A tryptophan on a β-strand is the most distinctive residue of this site, which lies on a pyridoxamine 5'-phosphate oxidase family protein from Haloferacales. The binder is a 70-residue minibinder with three helices. The structures are computed, and every statement about binding rests on a prediction for the modelled interface, with nothing measured.

Target sequence: MDSQQSVSLSEDELEMFLGTGGTGTLAFGTDRSEPPYAIPVSYGFDSETRQFFFRLAHAPRSDELPSKPTQNPVTFVTFSETPTGWHSAIASGTLTGISEPAVDDVAAEALRRIHIPLVDIYDHPTKEVEFAFFRLDPETLSGRKEAHVDD

Starting binder: ESKEEIFMEYMRRVSQIVAEYANKRFNSDDEEEKERIIEEMFREMKKASEEVFKEFGKEEFFDLLFLLYN

The two are predicted to dock like this:
Amino acid sequence: MDSQQSVSLSEDELEMFLGTGGTGTLAFGTDRSEPPYAIPVSYGFDSETRQFFFRLAHAPRSDELPSKPTQNPVTFVTFSETPTGWHSAIASGTLTGISEPAVDDVAAEALRRIHIPLVDIYDHPTKEVEFAFFRLDPETLSGRKEAHVDD
Amino acid sequence: ESKEEIFMEYMRRVSQIVAEYANKRFNSDDEEEKERIIEEMFREMKKASEEVFKEFGKEEFFDLLFLLYN
Repeated sequence: MDSQQSVSLSEDELEMFLGTGGTGTLAFGTDRSEPPYAIPVSYGFDSETRQFFFRLAHAPRSDELPSKPTQNPVTFVTFSETPTGWHSAIASGTLTGISEPAVDDVAAEALRRIHIPLVDIYDHPTKEVEFAFFRLDPETLSGRKEAHVDD
Repeated sequence: ESKEEIFMEYMRRVSQIVAEYANKRFNSDDEEEKERIIEEMFREMKKASEEVFKEFGKEEFFDLLFLLYN
């Protein structure tokens, strides 16, 4: 019995779901000789520019983060249950580094909203972790929601 | 286990699912296959989330997501 289907979110529904930010997963493109890699992230989102913003940890004593994610395509996924069912969004594009976030008003505002503690997957105290800031201007961005089918 | 530890395990499982399926999608040449891959990914993510709900209850899970967001 097929009791569930998914349908596309409208642009307004997608913006409502993404809000100003939240948590999700950032997957890095690899060639076929490397294992796939993804990390949990907190994100900011600006609905006017439809850009995502990330604060990624780069531990000063470790190179465990993948090198230079800005050179590879990335896929960002966020997925959560809401009171009206499961919603998801997927965005693809290339990360661009932000060297001067305080100068870019959009980036600065979005990054301020990323005040949720990121989970430290590299086992470093937060006060010892260097952060790098990134923007994703997605080449593709879409969302889906569950559709209920009558029993 | 603490709520943070359980959330970390959930995020680890979700990250592995996303990494595997995003890589499959990247390596596919067929647009219909790409769509099937995304649907399978979200089904697996839903299973992982529902297992966490069995351990937390939905209200506690939403509270944890809200805390981590804010």

In the starting model, helix 1 lies across the target's Thr25, Pro36, Ala38 and Pro40. Helix 2 covers the strand residues Val77, Phe79, Ile90 and the tryptophan, Trp86, while helix 3 reaches Glu81 and Ile116. Each trial mutates the binder and is compared with the reference, the best design so far.

## Trial 1: position 35

With p.Glu35Tyr, in helix 2, predicted affinity is lower. The binder's Glu35 only grazes the target's Arg144, and the tyrosine variant cannot be placed with confidence. Opposite charges attract even without close contact, so losing the acid may matter more than the sparse contact suggests. The starting design remains the reference.

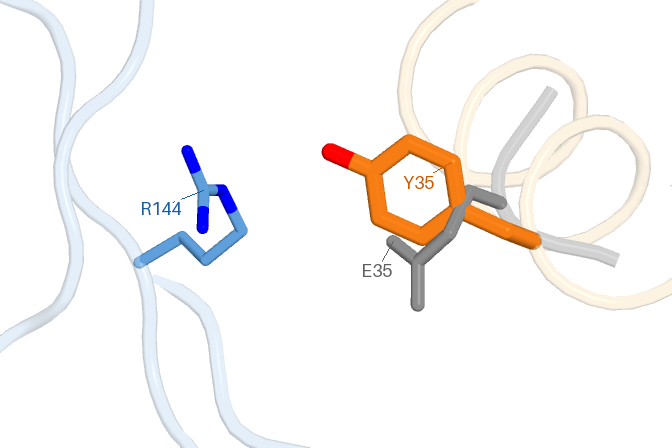
p.Glu35Tyr near the target's Arg144, with the old side chain in gray, the new one in orange and target residues in blue. Each close-up shows one of several predicted models, with close polar atoms joined by dashes; the text goes by what most predictions agree on, which may be fewer bonds.

## Trial 2: position 26

The helix 1 mutation p.Phe26Arg comes out ahead in the prediction. Both side chains rest against the target's Pro73. Elsewhere, the binder's Arg25 gains contact with the target's Ile90, and its Asn27 leaves the target's Arg32. Arginine may suit this spot because its hydrocarbon stem can lie on proline while its charged tip stays in water. This variant becomes the reference.

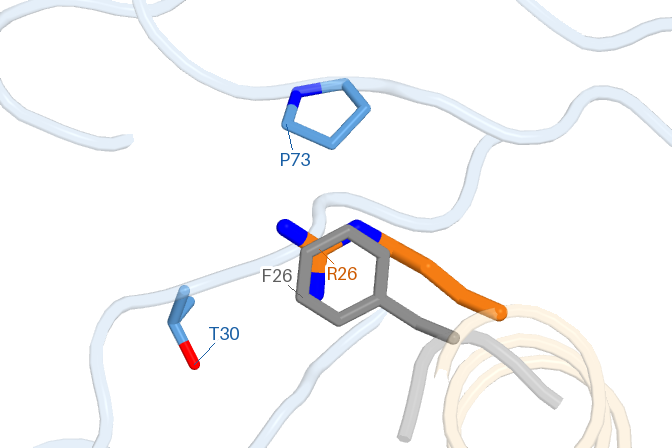
p.Phe26Arg with the target's Thr30 and Pro73.

## Trial 3: positions 10, 39, 53 and 58

Together, p.Tyr10Leu, p.Glu39Asp, p.Phe53Trp and p.Lys58Leu give what is expected to be a much weaker binder. In the reference, Tyr10 of helix 1 brushes the target's Phe79. In helix 2, Glu39 hydrogen-bonds to the target's Ser6 and forms a salt bridge with Arg144, while Phe53 lies on Trp86. Lys58 of helix 3 pairs with the target's Glu81.

The variant has no reliable placement. Shortening the acid and removing the lysine could disrupt both salt bridges, but no single mutation can be blamed. None is kept.

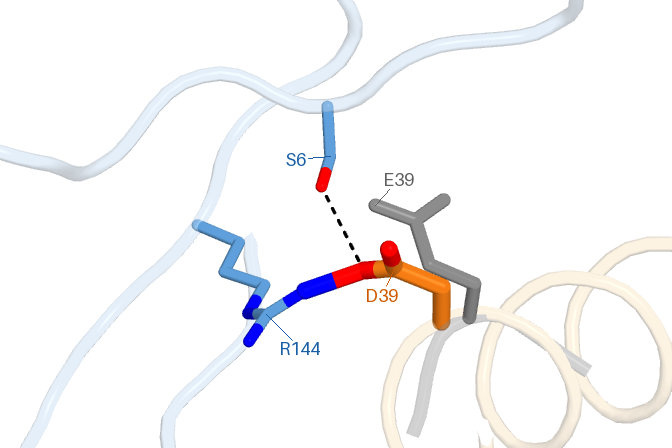
p.Glu39Asp with the target's Ser6 and Arg144.

## Trial 4: position 23

Predicted affinity is higher with p.Asn23Asp, in helix 1. The residue touches the target's Pro36 before and after, so the contacts do not explain the gain. Aspartate has nearly the shape of asparagine, which points tentatively to the added negative charge. Asp23 joins Arg26 in the reference.

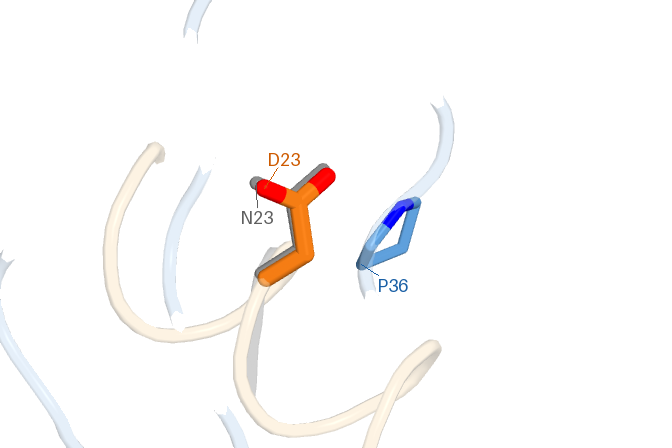
p.Asn23Asp beside the target's Pro36.

## Trial 5: position 23

For p.Asp23Tyr, the predicted effect is strongly negative. Aspartate sits against the target's Pro36, whereas tyrosine leaves the binding pose uncertain. Aromatic rings often stack well on proline, but here the ring may be too bulky, and the charge is lost too. Asp23 stays.

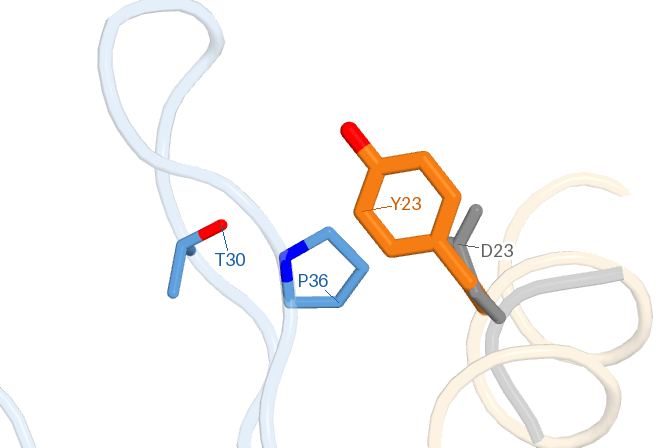
p.Asp23Tyr with the target's Thr30 and Pro36.

## Trial 6: position 26

The variant p.Arg26Glu comes out behind in the prediction. Glutamate scarcely reaches the target's Pro73, which arginine covers. The binder's Ala19 also loses the target's Ala38, and its Phe42 moves from Val77 toward Trp86 and Glu146. Since arginine outperforms both phenylalanine and glutamate, length combined with positive charge may be what helps. The reference keeps Arg26.

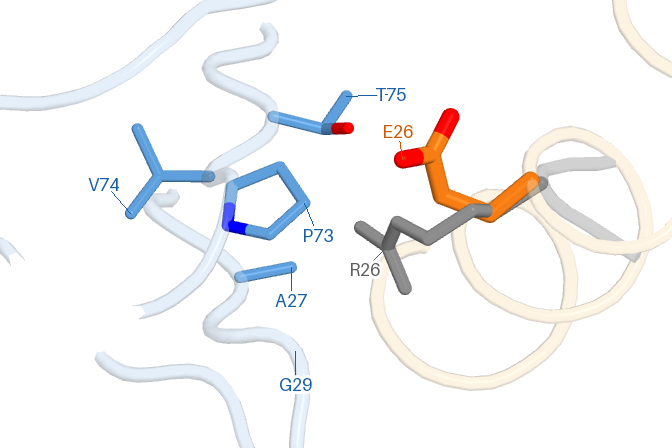
p.Arg26Glu with the target's Ala27, Gly29, Pro73 and Thr75.

## Trial 7: position 42

Predicted affinity falls steeply with p.Phe42Asn, in helix 2. The binder's phenylalanine lies on the target's Val77, Phe79 and Ser88, and with asparagine no trustworthy complex emerges. A small polar amide probably cannot replace a ring that shields this largely hydrophobic surface from water. The mutation is dropped.

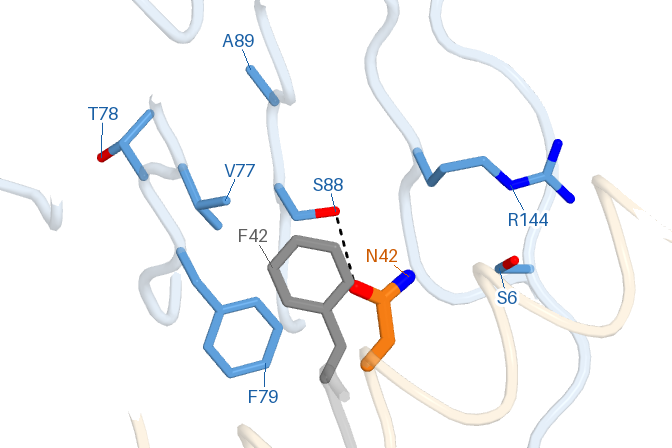
p.Phe42Asn among the target's Val77, Phe79, Ser88 and Arg144.

## Trial 8: position 46

With p.Lys46Tyr, in helix 2, the design is expected to be a weaker binder. Lysine does two jobs here: its stem lies along the target's Phe79 and Trp86, and its amine forms a salt bridge with Glu146. Tyrosine keeps the contact with the rings but loses the bridge, the likely source of the cost. Lys46 is retained.

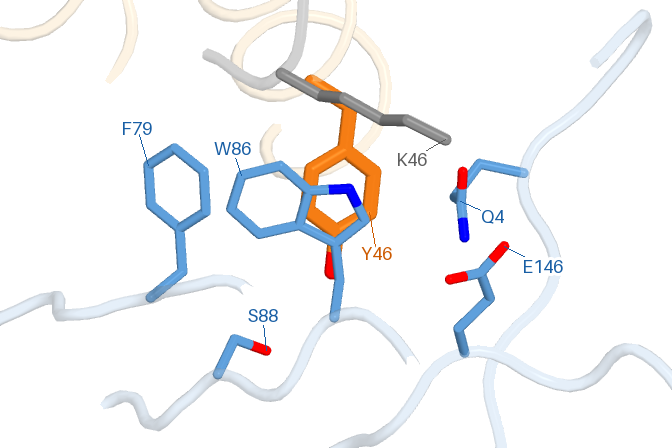
p.Lys46Tyr with the target's Phe79, Trp86 and Glu146.

## Trial 9: position 23

The mutation p.Asp23Glu leaves predicted affinity about the same. Glutamate still meets the target's Pro36, although the binder's Tyr69 loses contact with the target's Thr23. The two acids perform alike and aspartate outperforms asparagine and tyrosine, which supports the inference that charge matters more here than exact length. The reference keeps Asp23.

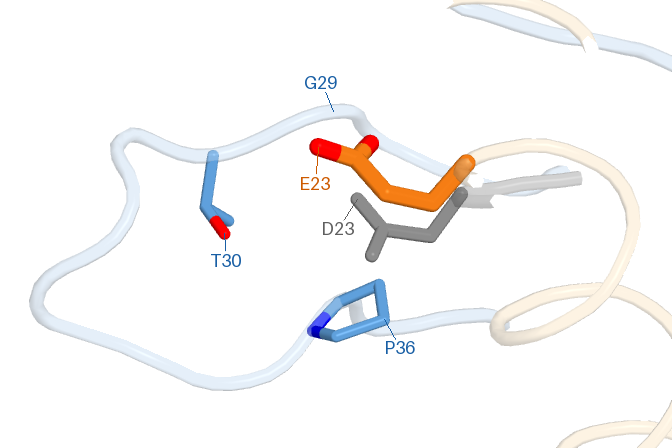
p.Asp23Glu with the target's Gly29, Thr30 and Pro36.

## Trial 10: position 39

In the prediction, p.Glu39Tyr comes out far behind. The binder's glutamate forms a salt bridge with the target's Arg144, while tyrosine only skims Ser3 and Gln4. An ion pair is exchanged for very little contact, which plausibly accounts for the drop. This position is also mutated in trial 3, but only here is it tested alone. Glu39 stays.

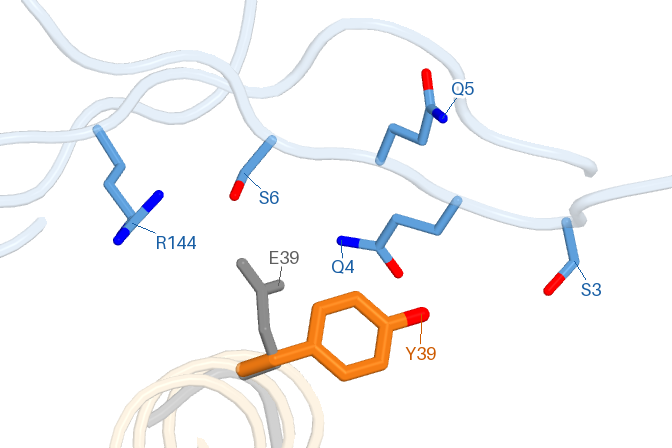
p.Glu39Tyr with the target's Ser3, Gln4, Ser6 and Arg144.

## Trial 11: position 12

The predicted effect of p.Arg12Met, in helix 1, is large and negative. Arginine has no consistent partner on the target, whereas methionine reaches Pro40. The binder's Met41, Phe42 and Phe62 gain contacts with the target's Ile90, Trp86 and Glu81, respectively, while Arg25 loses Ile90 and Phe42 loses Val77.

These exchanges do not explain so large a drop. Arg12 may contribute through long-range charge or by supporting the binder's fold, and it remains in the reference.

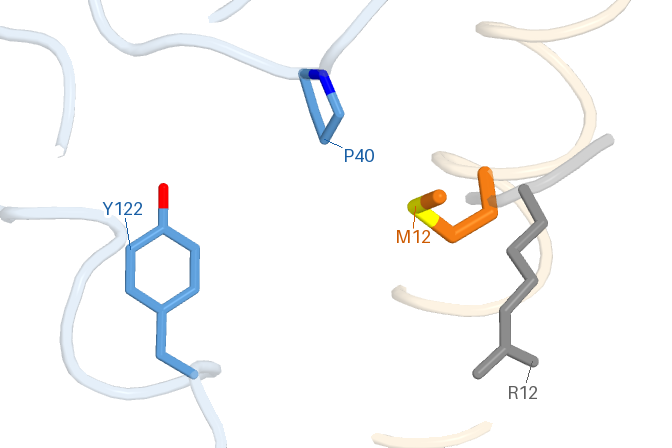
p.Arg12Met with the target's Pro40 and Tyr122.

## Trial 12: positions 12, 19, 41 and 53

Combining p.Arg12Tyr, p.Ala19Asp, p.Met41Glu and p.Phe53Asn makes predicted affinity much lower. Arg12 has no stable target contact to lose. Ala19 of helix 1, however, sits against the target's Tyr37 and Ala38, and in helix 2 Met41 touches Val77 and Phe53 touches Trp86.

The variant cannot be positioned reliably. Burying charged or polar groups in nonpolar contacts is usually costly, though the share of each mutation is unknown. The reference is unchanged.

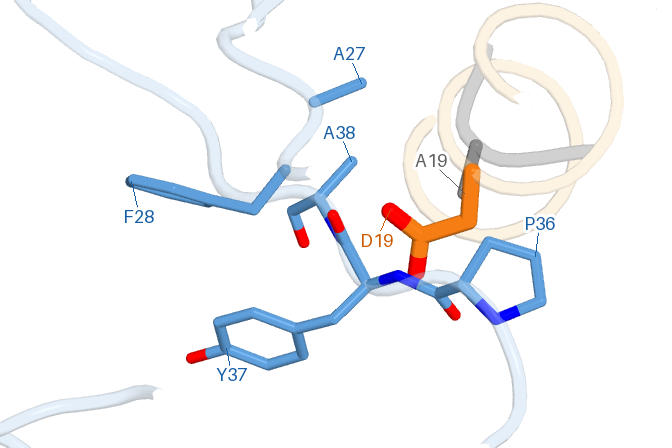
p.Ala19Asp, with the variant laid onto the earlier design's pose, near the target's Pro36, Tyr37 and Ala38.

## Trial 13: position 46

The variant p.Lys46His is expected to be a weaker binder. Histidine touches the target's Trp86 and hydrogen-bonds to it, but gives up lysine's contact with Phe79 and its salt bridge to Glu146. Like tyrosine, histidine is mostly uncharged at neutral pH, so both results suggest that the bridge is worth preserving. Lys46 stays.

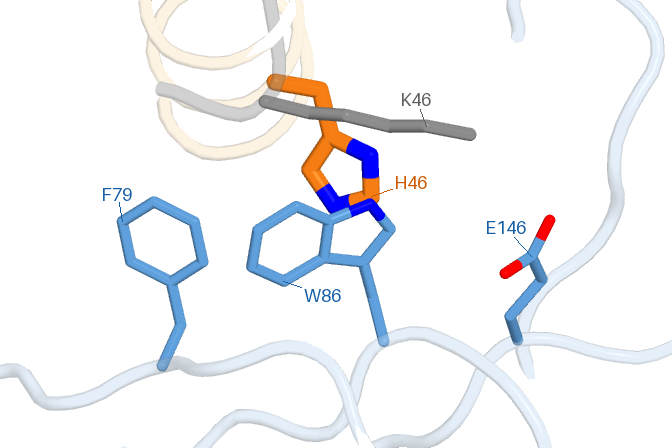
p.Lys46His with the target's Phe79, Trp86 and Glu146.

## Trial 14: positions 15, 38, 65 and 66

For p.Ser15Val, p.Ile38Ala, p.Leu65Phe and p.Phe66His together, the predicted effect is positive. In helix 1, Val15 keeps serine's contact with the target's Ala38 and adds Pro40. In helix 2, Ala38 of the binder largely withdraws from the target's Ile90 and Arg144, which isoleucine covered. In helix 3, Phe65 lies on the target's Thr23, Pro40 and Val41, where leucine only grazed Thr23. His66 meets the target's His115, where phenylalanine had no regular partner.

The pose also shifts. The binder's Tyr21 gains the target's Thr75 and Ile90, and Arg26 hydrogen-bonds to the backbone of Thr30. Meanwhile, the binder's Ala19 leaves the target's Tyr37 and Ala38, and Ala22 leaves Thr75. Fuller hydrophobic coverage around Pro40 is a plausible benefit, but no mutation is isolated. All four enter the reference.

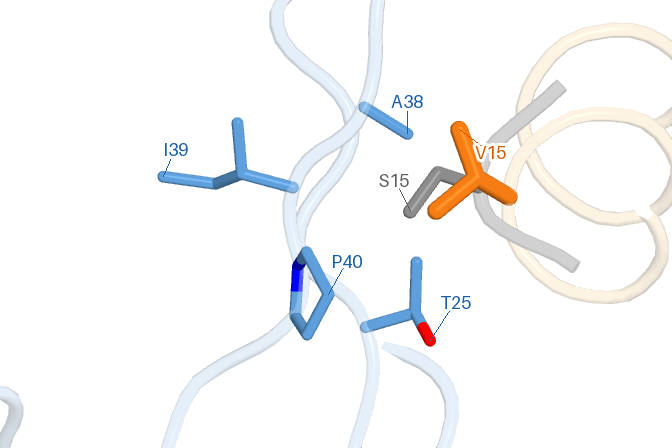
p.Ser15Val with the target's Thr25, Ala38, Ile39 and Pro40.

## Trial 15: position 27

With p.Asn27Arg, in helix 1, the design comes out about level in the prediction. Asparagine has no lasting target contact in the reference. Arginine hydrogen-bonds to the backbone of the target's Thr30 and lies against Arg32, bringing like charges together.

The binder's Ala22, Arg25 and Arg26 gain the target's Thr75, Ser92 and Pro73, respectively, while Tyr21 loses Thr75 and Ile90. Gains and costs may cancel, and Asn27 is kept.

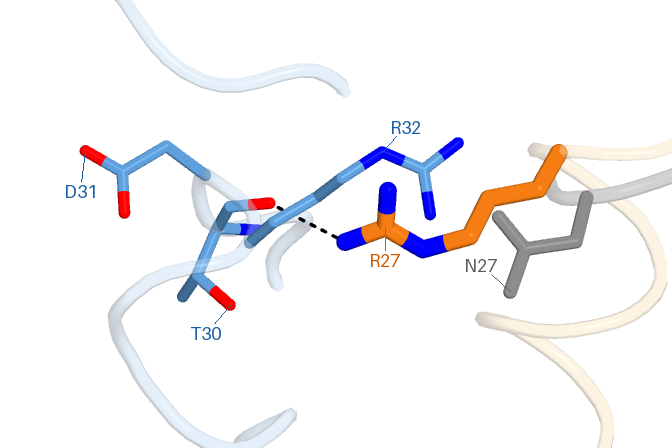
p.Asn27Arg with the target's Thr30, Asp31 and Arg32.

## Trial 16: position 67

The predicted effect of p.Leu67Lys, in helix 3, is about neutral. Leucine makes only marginal contact with the target's Leu118, and lysine with its Ile121. A position so peripheral can probably accept either a hydrophobic or a charged side chain. The reference retains Leu67.

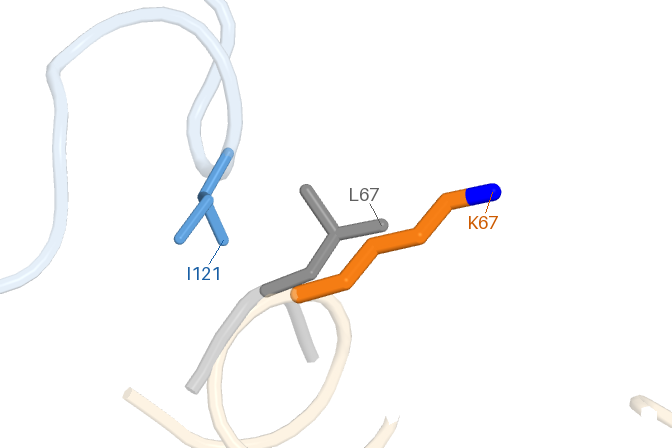
p.Leu67Lys near the target's Ile121.

## What the target asks of a binder

The best design is the one from trial 14, carrying p.Ser15Val, p.Asn23Asp, p.Phe26Arg, p.Ile38Ala, p.Leu65Phe and p.Phe66His. Its predicted affinity is far higher than that of the starting design, and its interface is modelled with confidence.

Final binder: ESKEEIFMEYMRRVVQIVAEYADKRRNSDDEEEKERIAEEMFREMKKASEEVFKEFGKEEFFDLFHLLYN

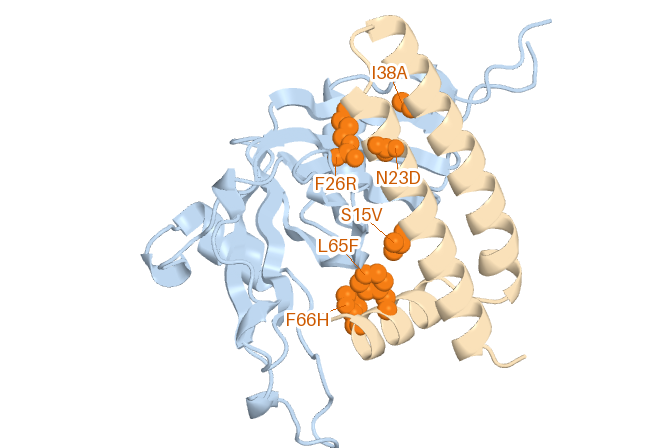
The whole final complex, with the target in pale blue, the binder in pale orange and side chains that differ from the start as orange spheres.

The predictions favor a hydrophobic center on helix 2. The binder's Phe42, with Met41, Met45 and Phe53, covers the target's Val77, Phe79, Trp86 and Ile90. A second nonpolar patch, around the target's Pro40, receives Met11, Val15, Phe65 and Tyr69, although none of these is tested alone.

Beside the center, the predictions favor complementary charges: the binder's Glu35 and Glu39 for the target's Arg144, and Lys46 for Glu146. On helix 1, they favor an acid at position 23, next to the target's Pro36, and arginine at position 26, which in the final model hydrogen-bonds to the backbone of the target's Thr30 and Glu34. Arg12 is worth keeping despite its lack of steady contact, while positions 27 and 67 tolerate the substitutions tried.

The predictions argue against a small polar residue at position 42, a bulky ring at 23, an acid at 26, and aromatic replacements for the residues that form salt bridges.